Substitutions in a minibinder against NADH-dependent phenylglyoxylate dehydrogenase subunit beta

The surface this binder covered was made of two short helical stretches and the loops beside them, and it offered a mix of hydrophobic side chains, accessible backbone and a few charges. It belonged to the beta subunit of NADH-dependent phenylglyoxylate dehydrogenase from Synergistota. All the structures and binding outcomes described here were computed, and none was measured.

Target sequence: MKFLKPLLDKCVMCGACMSACSKLWAKQDNPDMSRISVKNVTGLPDIRVCDQCGGCIAVCPTMALHRDKNGVVQIDREKCTSCLICVEFCPYASMFFHSDIPSPFKCVACGVCVKACPEGALSIVEQKTEG

Starting binder, 85 residues: GQEEEFREFRRLLRSLTREEKKEFRKFIKEERDEFQEAFEELFKKAKKKKNKDDHEAVREAFGEYFYRHHFRRGFRFILRLRRLR

Folding the sequences together gives this model.
């Protein structure tokens, strides 16, 4: 299973990860369209990013959510009805939505934010997930 | 219309307790198991229309089917869980 792992102690809340992520996936530099959320909560970083736990698969009524070969949860946008149940049921608040984007979105462990972080606060982890 | 109903449904989902969410997960699982064949048939029919508007037509067909068979029943199920009468 492939997923992004944050190191909170290294994060300085600079926003470079959200800029790189939104530029790649939403084609505009907008942190509200990023698949990773970094916010300053009373001087401490609050990082929300999908760890590919798969809990959203169980609540999707059209079976639009599935795991790819790397264990990354993907959204079939042809089956997605934008009901947003998966957003409200995510236990880590890491499935996002934005009114200008027609479906929910989440981190897919692409690694662009890892390259963008100047502090090394993000890494891609790969674990064997047979079974 | 349907956009306002979706907003209200989302508000209700957000207000569910942990235990109510567990019951709703069971409800959703059972709903999928009961109509999976009909859902796949609708999806296949929607995909056969291969013009520029096919993606919108697919989404509208799924939205309408989901709304008629799942959203309204899910909405009523949540109201029973919340006792919001």
């Amino acid at each position: 299973m492939k997923f992004l792992k944050p190191l909170l102690d290294k994060c300085v809340m600079c926003g470079a990860c959200m800029s790189a992520c939104s530029k790649l996936w939403a084609k505009q530099d907008n942190p509200d369209m990023s698949r990773i959320s970094v916010k300053n909560v009373t001087g401490l970083p609050d990082i929300r990013v999908c760890d590919q736990c798969g809990g959203c698969i169980a609540v999707c009524p059209t079976m639009a959510l599935h795991r790819d070969k790397n264990g990354v949860v993907q959204i079939d946008r042809e089956k997605c009805t934008s009901c947003l149940i998966c957003v409200e049921f995510c236990p880590y608040a890491s499935m996002f939505f934005h009114s200008d984007i027609p479906s929910p979105f989440k981190c897919v462990a692409c690694g662009v934010c890892v390259k963008a972080c100047p502090e090394g606060a993000l890494s891609i982890v790969e674990q064997k997930t047979e079974g | 219309g349907q956009e306002e109903e979706f907003r209200e449904f989302r508000r209700l989902l957000r207000s569910l307790t942990r235990e109510e969410k567990k019951e709703f997960r069971k409800f959703i699982k059972e709903e999928r198991d009961e109509f999976q064949e009909a859902f796949e048939e609708l999806f296949k029919k929607a995909k056969k229309k291969k013009n520029k508007d096919d993606h919108e037509a697919v989404r509208e067909a799924f939205g309408e089917y989901f709304y008629r068979h799942h959203f309204r029943r899910g909405f009523r199920f949540i109201l029973r869980l919340r006792r919001l009468r």

In the starting model, the binder's first helix and the beginning of its second covered target Leu84, Ile85, Glu88 and Phe89. Binder Phe9, Leu13, Leu16 and Phe24 supplied hydrophobic packing, while Arg10 and Arg14 formed salt bridges with target Glu88. The second helix continued past the target's Ile57 to Met63 stretch toward Glu78 and Lys79, and the third helix contributed binder Phe62 and Phe66. Each design made one substitution in the running best, meaning the best binder up to that point.

The first design, F62I, replaced a third-helix phenylalanine that lay against target Glu78 and Lys79. Predicted binding went up relative to the starting binder. Ile62 kept only the Lys79 contact, but its surroundings shifted: binder Phe35 reached target Thr62, Arg59 reached Glu78, and Phe66 reached Thr81. In exchange, binder Arg32 lost its hydrogen bond to the target's Cys60 backbone, Glu40 its salt bridge with Lys79, and Phe43 its packing against Glu78. The smaller side chain may have let the helices settle differently against these loops. F62I was carried forward.

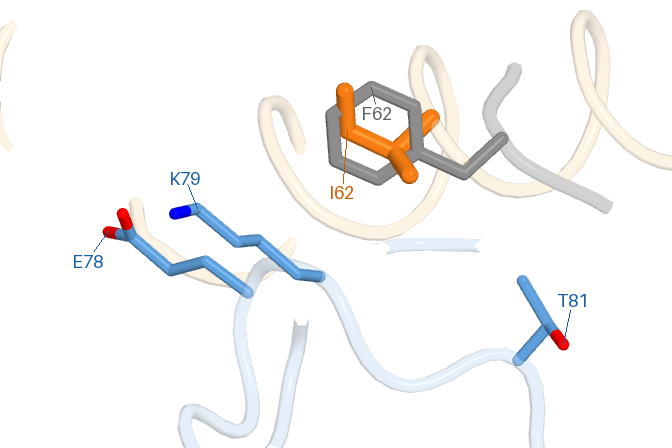
F62I near target Glu78, Lys79 and Thr81, with the old side chain in gray, the new one in orange and the target's residues in blue. Throughout, dashed lines are the polar contacts of just the one model drawn; a bond that most other predictions lack is treated as absent in the text.

One turn along the same helix, F66N changed a ring that rested on target Pro61, Thr62, Thr81 and Cys83. This variant was predicted to be a weaker binder than the running best. It could not be placed reliably on the target, so its new contacts were unknown. A small polar amide was probably a poor substitute for the broad nonpolar face that had bridged those loop residues.

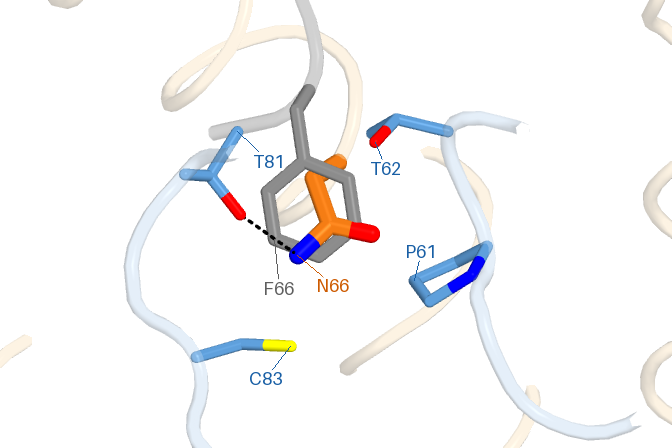
F66N beside target Pro61, Thr62, Thr81 and Cys83.

K47L altered a second-helix lysine that only grazed target Glu78. The variant was predicted to associate with the target far less readily than the running best, and no trustworthy bound arrangement emerged. So faint a contact did not explain so large a drop, although a positive charge near Glu78 might have helped without close packing.

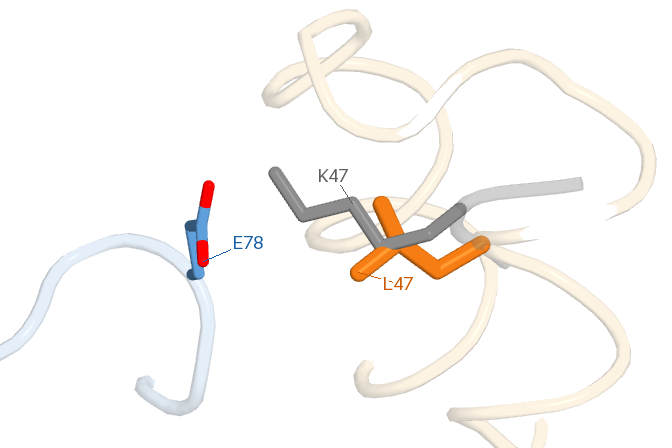
K47L laid onto the earlier design's pose, with target Glu78.

R32Y replaced a second-helix arginine that hydrogen-bonded to the backbone of target Ile57 and Ala58 and leaned on Pro61 and Met63. In the predictions, the binder bearing it fell far short of the running best. Its position on the target was uncertain. A rigid aromatic ring likely could not present hydrogen-bond donors to that backbone the way a flexible polar side chain could.

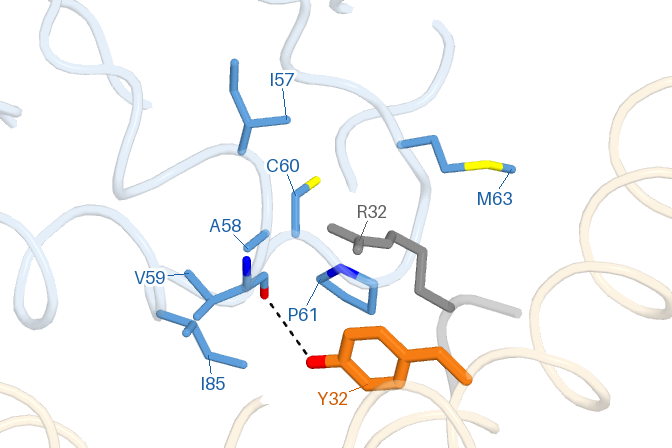
R32Y among target Ile57, Ala58, Cys60, Pro61 and Met63.

Early in the second helix, K21F changed a lysine that hydrogen-bonded to the backbone of target Glu88 and lay along Phe89. Computed affinity went down sharply, and the model settled on no convincing complex. Phenylalanine might have seemed a natural neighbor for Phe89, but its side chain could not donate a hydrogen bond, and its bulk may have fitted poorly where the slender lysine had been.

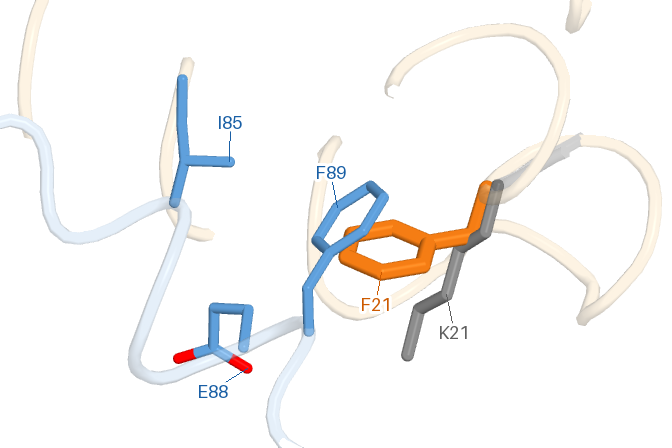
K21F laid onto the earlier design's pose, with target Ile85, Glu88 and Phe89.

K21Y put tyrosine in place of the same lysine, with its hold on target Glu88 and Phe89. Compared with the running best, it was predicted to reduce affinity greatly. There was again no dependable pose to inspect. Adding a hydroxyl did not rescue the ring, which suggested that lysine's charge or flexible shape mattered beyond simply offering a donor.

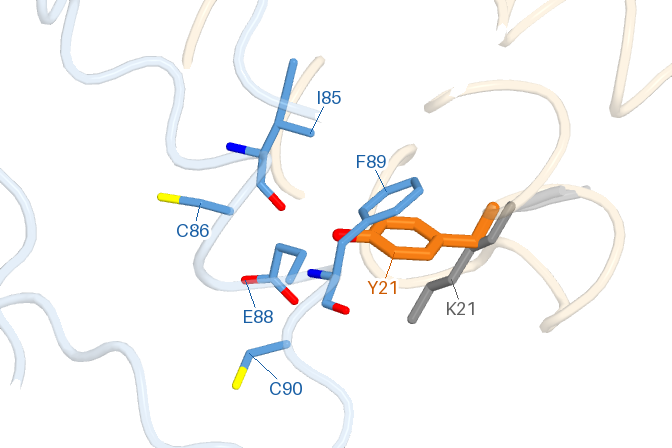
K21Y laid onto the earlier design's pose, with target Ile85, Cys86, Glu88, Phe89 and Cys90.

F39A trimmed a second-helix phenylalanine that packed against target Lys79. Predicted binding fell far below the running best, leaving the bound geometry unresolved. An aromatic ring can cover the hydrocarbon part of a lysine, and alanine was probably too short to do so. The ring may also have braced the binder's own helices.

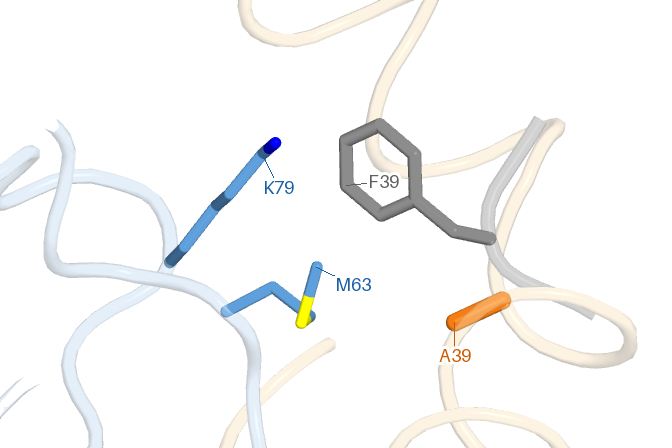
F39A with target Met63 and Lys79.

K47Y returned to the binder lysine at the fringe of target Glu78. The variant was modelled as a much weaker binder than the running best and had no reliable placement. Both an aliphatic and an aromatic replacement had now fared badly here, so the lost charge was a plausible common cause, though the contacts could not establish it.

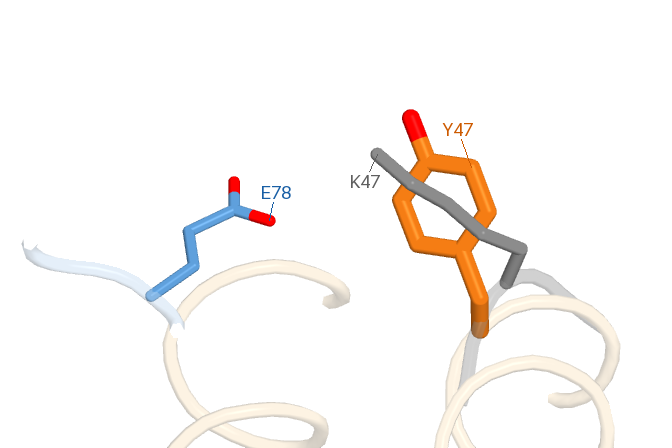
K47Y with target Glu78.

I62P exchanged the newly installed isoleucine, which touched target Lys79, for proline. This design was expected to associate less readily than the running best. Its contacts could not be assigned with confidence. Proline lacks a backbone amide hydrogen and tends to kink helices, so it probably disturbed the third helix in a way that neither phenylalanine nor isoleucine did.

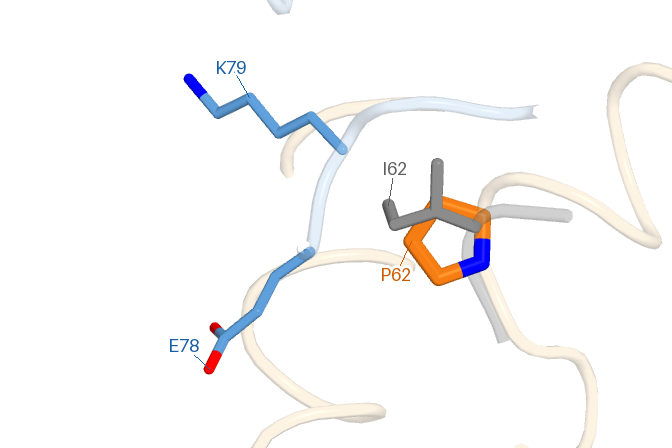
I62P beside target Glu78 and Lys79.

F43H changed a second-helix phenylalanine that by then only brushed target Glu78. The binder bearing it outperformed the running best in the predictions. His43 made equally slight contact with Glu78, so the contacts did not account for the gain. A more polar ring may simply have suited this charged edge of the interface. F43H joined F62I in the running best.

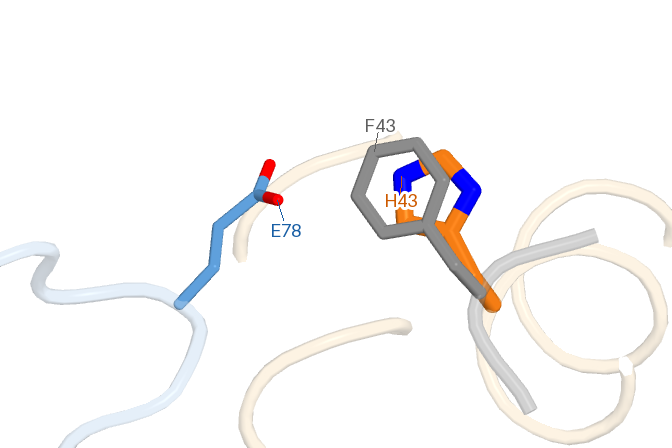
F43H with target Glu78.

In the first helix, F6M replaced a phenylalanine that had no consistent contact with the target. Predicted affinity went down. Met6 did reach target Cys83, but binder Gln36 lost its packing against target Met63, and binder His55 lost its packing against Glu78. The local gain may have come with a shift that cost more elsewhere.

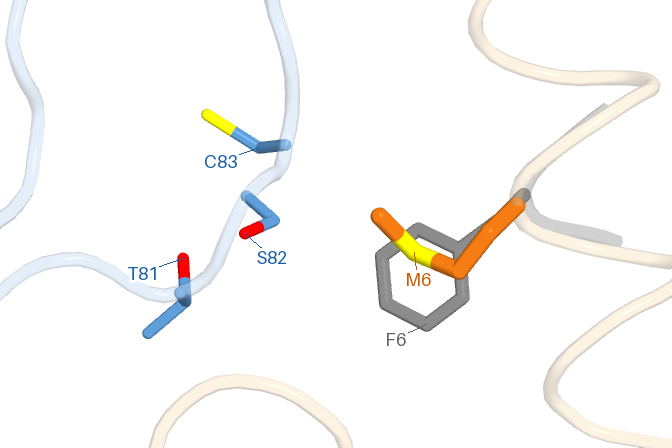
F6M near target Thr81, Ser82 and Cys83.

V58I enlarged a third-helix valine that sat against target Glu78. It was predicted to reduce affinity severely compared with the running best, and it yielded no credible pose. Isoleucine adds just one carbon, so the result hinted at very little spare room, either against the target or within the binder.

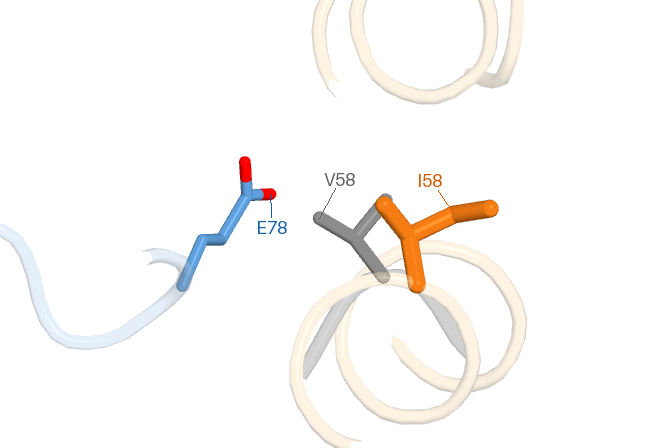
V58I laid onto the earlier design's pose, with target Glu78.

F66H put histidine in place of the phenylalanine spanning target Pro61, Thr62, Thr81 and Cys83. Modelled binding dropped far below the running best, and the binder's placement became uncertain. Keeping a ring was evidently not enough. Together with F66N, this suggested that the patch favored a large nonpolar side chain over smaller, polar ones.

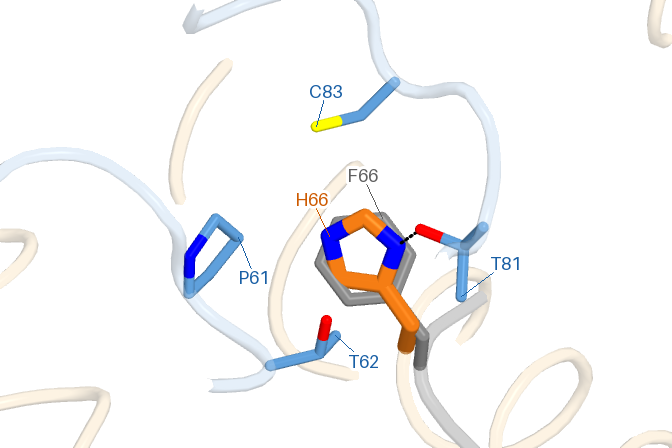
F66H beside target Pro61, Thr62, Thr81 and Cys83.

R32Q changed the arginine that, in the current running best, hydrogen-bonded to the backbone of target Ile57 and packed against Pro61 and Met63. The variant was predicted to be a much stronger binder. Gln32 kept that packing and hydrogen-bonded to the backbone of Ile57, Ala58 and Cys60. Shorter than arginine and more flexible than tyrosine, glutamine seemed to put its amide at a suitable distance from this stretch of backbone, with no need for a charge. The running best became R32Q/F43H/F62I.

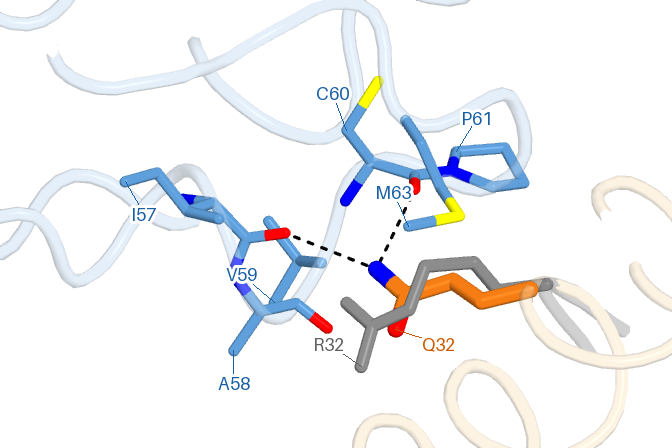
R32Q among target Ile57, Ala58, Cys60, Pro61 and Met63.

R14K swapped a first-helix arginine that both packed against target Glu88 and formed a salt bridge with it. The variant was predicted to associate about as readily as the running best. Lys14 retained the packing without the salt bridge, which may have been dispensable because binder Arg10 also paired with Glu88. The substitution was not kept.

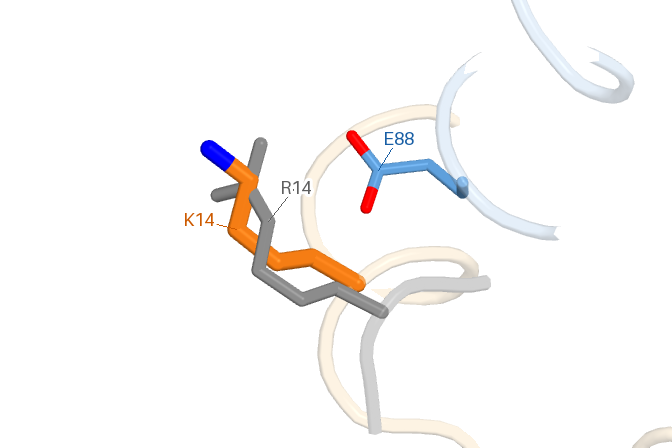
R14K with target Glu88.

Y67E replaced a third-helix tyrosine that made no persistent contact with the target. In the computed comparison, the binder bearing it underperformed the running best by a wide margin. Glu67 had no lasting contact either, so the interface offered no direct explanation. Lost packing inside the binder or an unfavorable new negative charge could have been responsible.

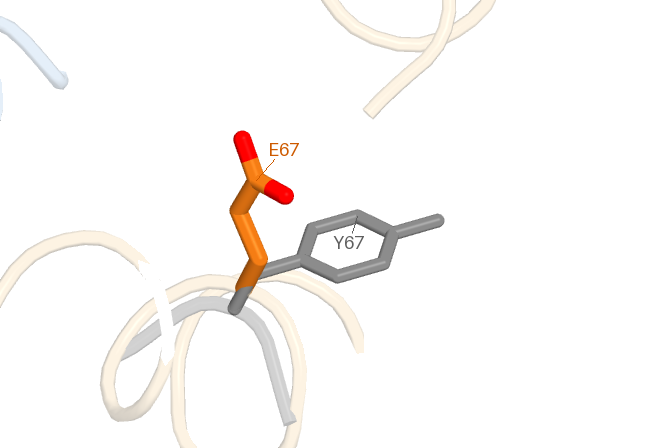
Y67E, with no target residue close enough to be drawn.

G63T added a side chain at a third-helix glycine that just skimmed target Thr81. Predicted affinity went up. Thr63 itself touched target Cys80 and Thr81 only lightly, but binder Phe6 now packed against Cys83 and Leu84, and binder Arg59 gained a hydrogen bond to the Cys80 backbone. Replacing a flexible glycine may have steadied the helix or adjusted how the binder sat. G63T was carried forward.

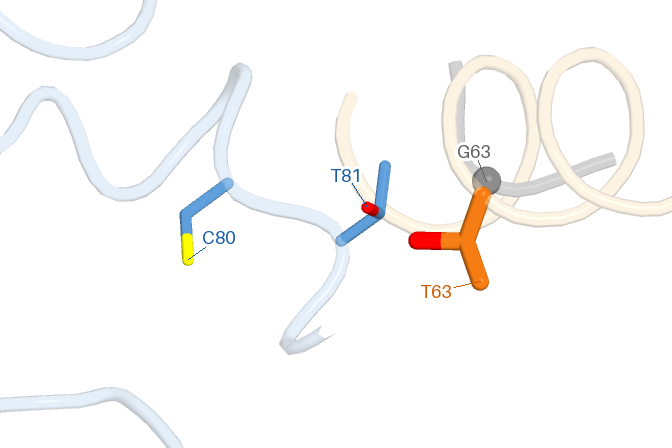
G63T beside target Cys80 and Thr81.

E56D shortened a third-helix glutamate that had no regular partner on the target. It was predicted to preserve affinity compared with the running best. Asp56 likewise formed no stable contact, and retaining the charge away from the interface probably changed little. The running best stayed as it was.

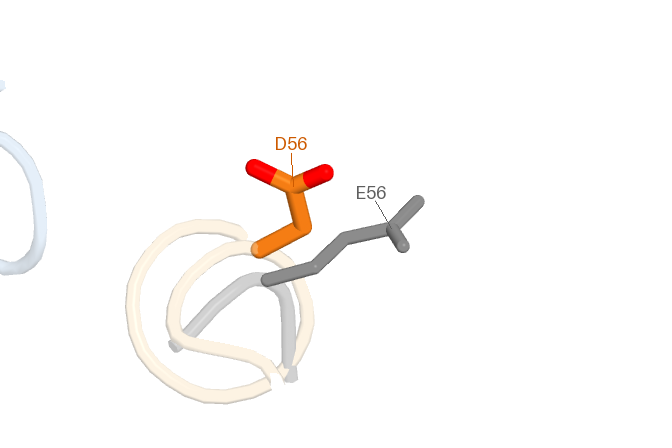
E56D, with no target residue near enough to be shown.

R59Q changed a third-helix arginine that packed against target Glu78 and Pro102 and hydrogen-bonded to Ser82 and to the backbone of Cys80 and Pro102. Predicted binding was about level with the running best. Gln59 kept only the Glu78 packing and the Cys80 backbone bond. Arginine's more distant contacts may have added little once the cost of ordering its long side chain was paid. Arg59 was retained.

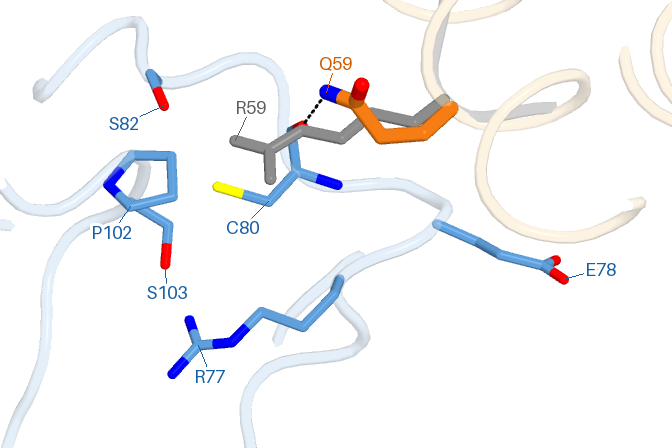
R59Q with target Glu78, Cys80, Ser82 and Pro102.

The best design overall was R32Q/F43H/F62I/G63T. It was predicted to bind far better than the starting binder, and its interface was modelled with confidence.

Final sequence: GQEEEFREFRRLLRSLTREEKKEFRKFIKEEQDEFQEAFEELHKKAKKKKNKDDHEAVREAITEYFYRHHFRRGFRFILRLRRLR

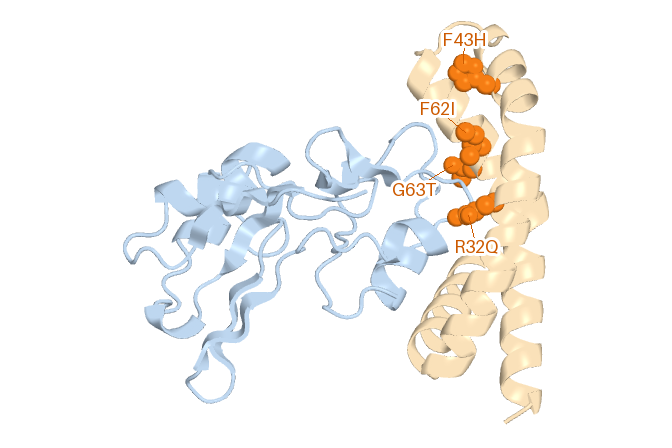
The whole final complex, with the target in pale blue, the binder in pale orange and the side chains of R32Q/F43H/F62I/G63T as orange spheres.

Taken together, the predictions favored a binder that covered the target's nonpolar patches and offered hydrogen bonds to the backbone beside them. Binder Phe9, Leu13, Leu16, Phe24 and Ile28 covered target Ile85, Phe89, Val59 and Pro61, although none of them was varied. Among the tested positions, the models favored a large nonpolar ring at 66, over target Pro61, Thr81 and Cys83, and another at 39, against Lys79. The largest predicted gain came from glutamine at 32, whose amide bonded to the backbone of target Ile57 and Cys60 in the final model.

Along the target loop from Glu78 to Thr81, the predictions favored moderately sized binder side chains: valine at 58, isoleucine at 62 and threonine at 63, with histidine at 43 on the edge. They also favored keeping Lys21, Lys47, Phe6 and Tyr67, the last of which hydrogen-bonded to the target's Thr81 backbone in the final model. Binder positions 14 and 59 were more forgiving, accepting lysine and glutamine respectively despite lost contacts.

The changes the predictions disfavored were aromatic rings at binder positions 21 and 32, leucine or tyrosine at 47, polar residues at 66, alanine at 39, extra bulk at 58, proline at 62, methionine at 6 and glutamate at 67. Some of the largest predicted losses came at residues that hardly touched the target, so sparse contact alone did not make a position safe to change.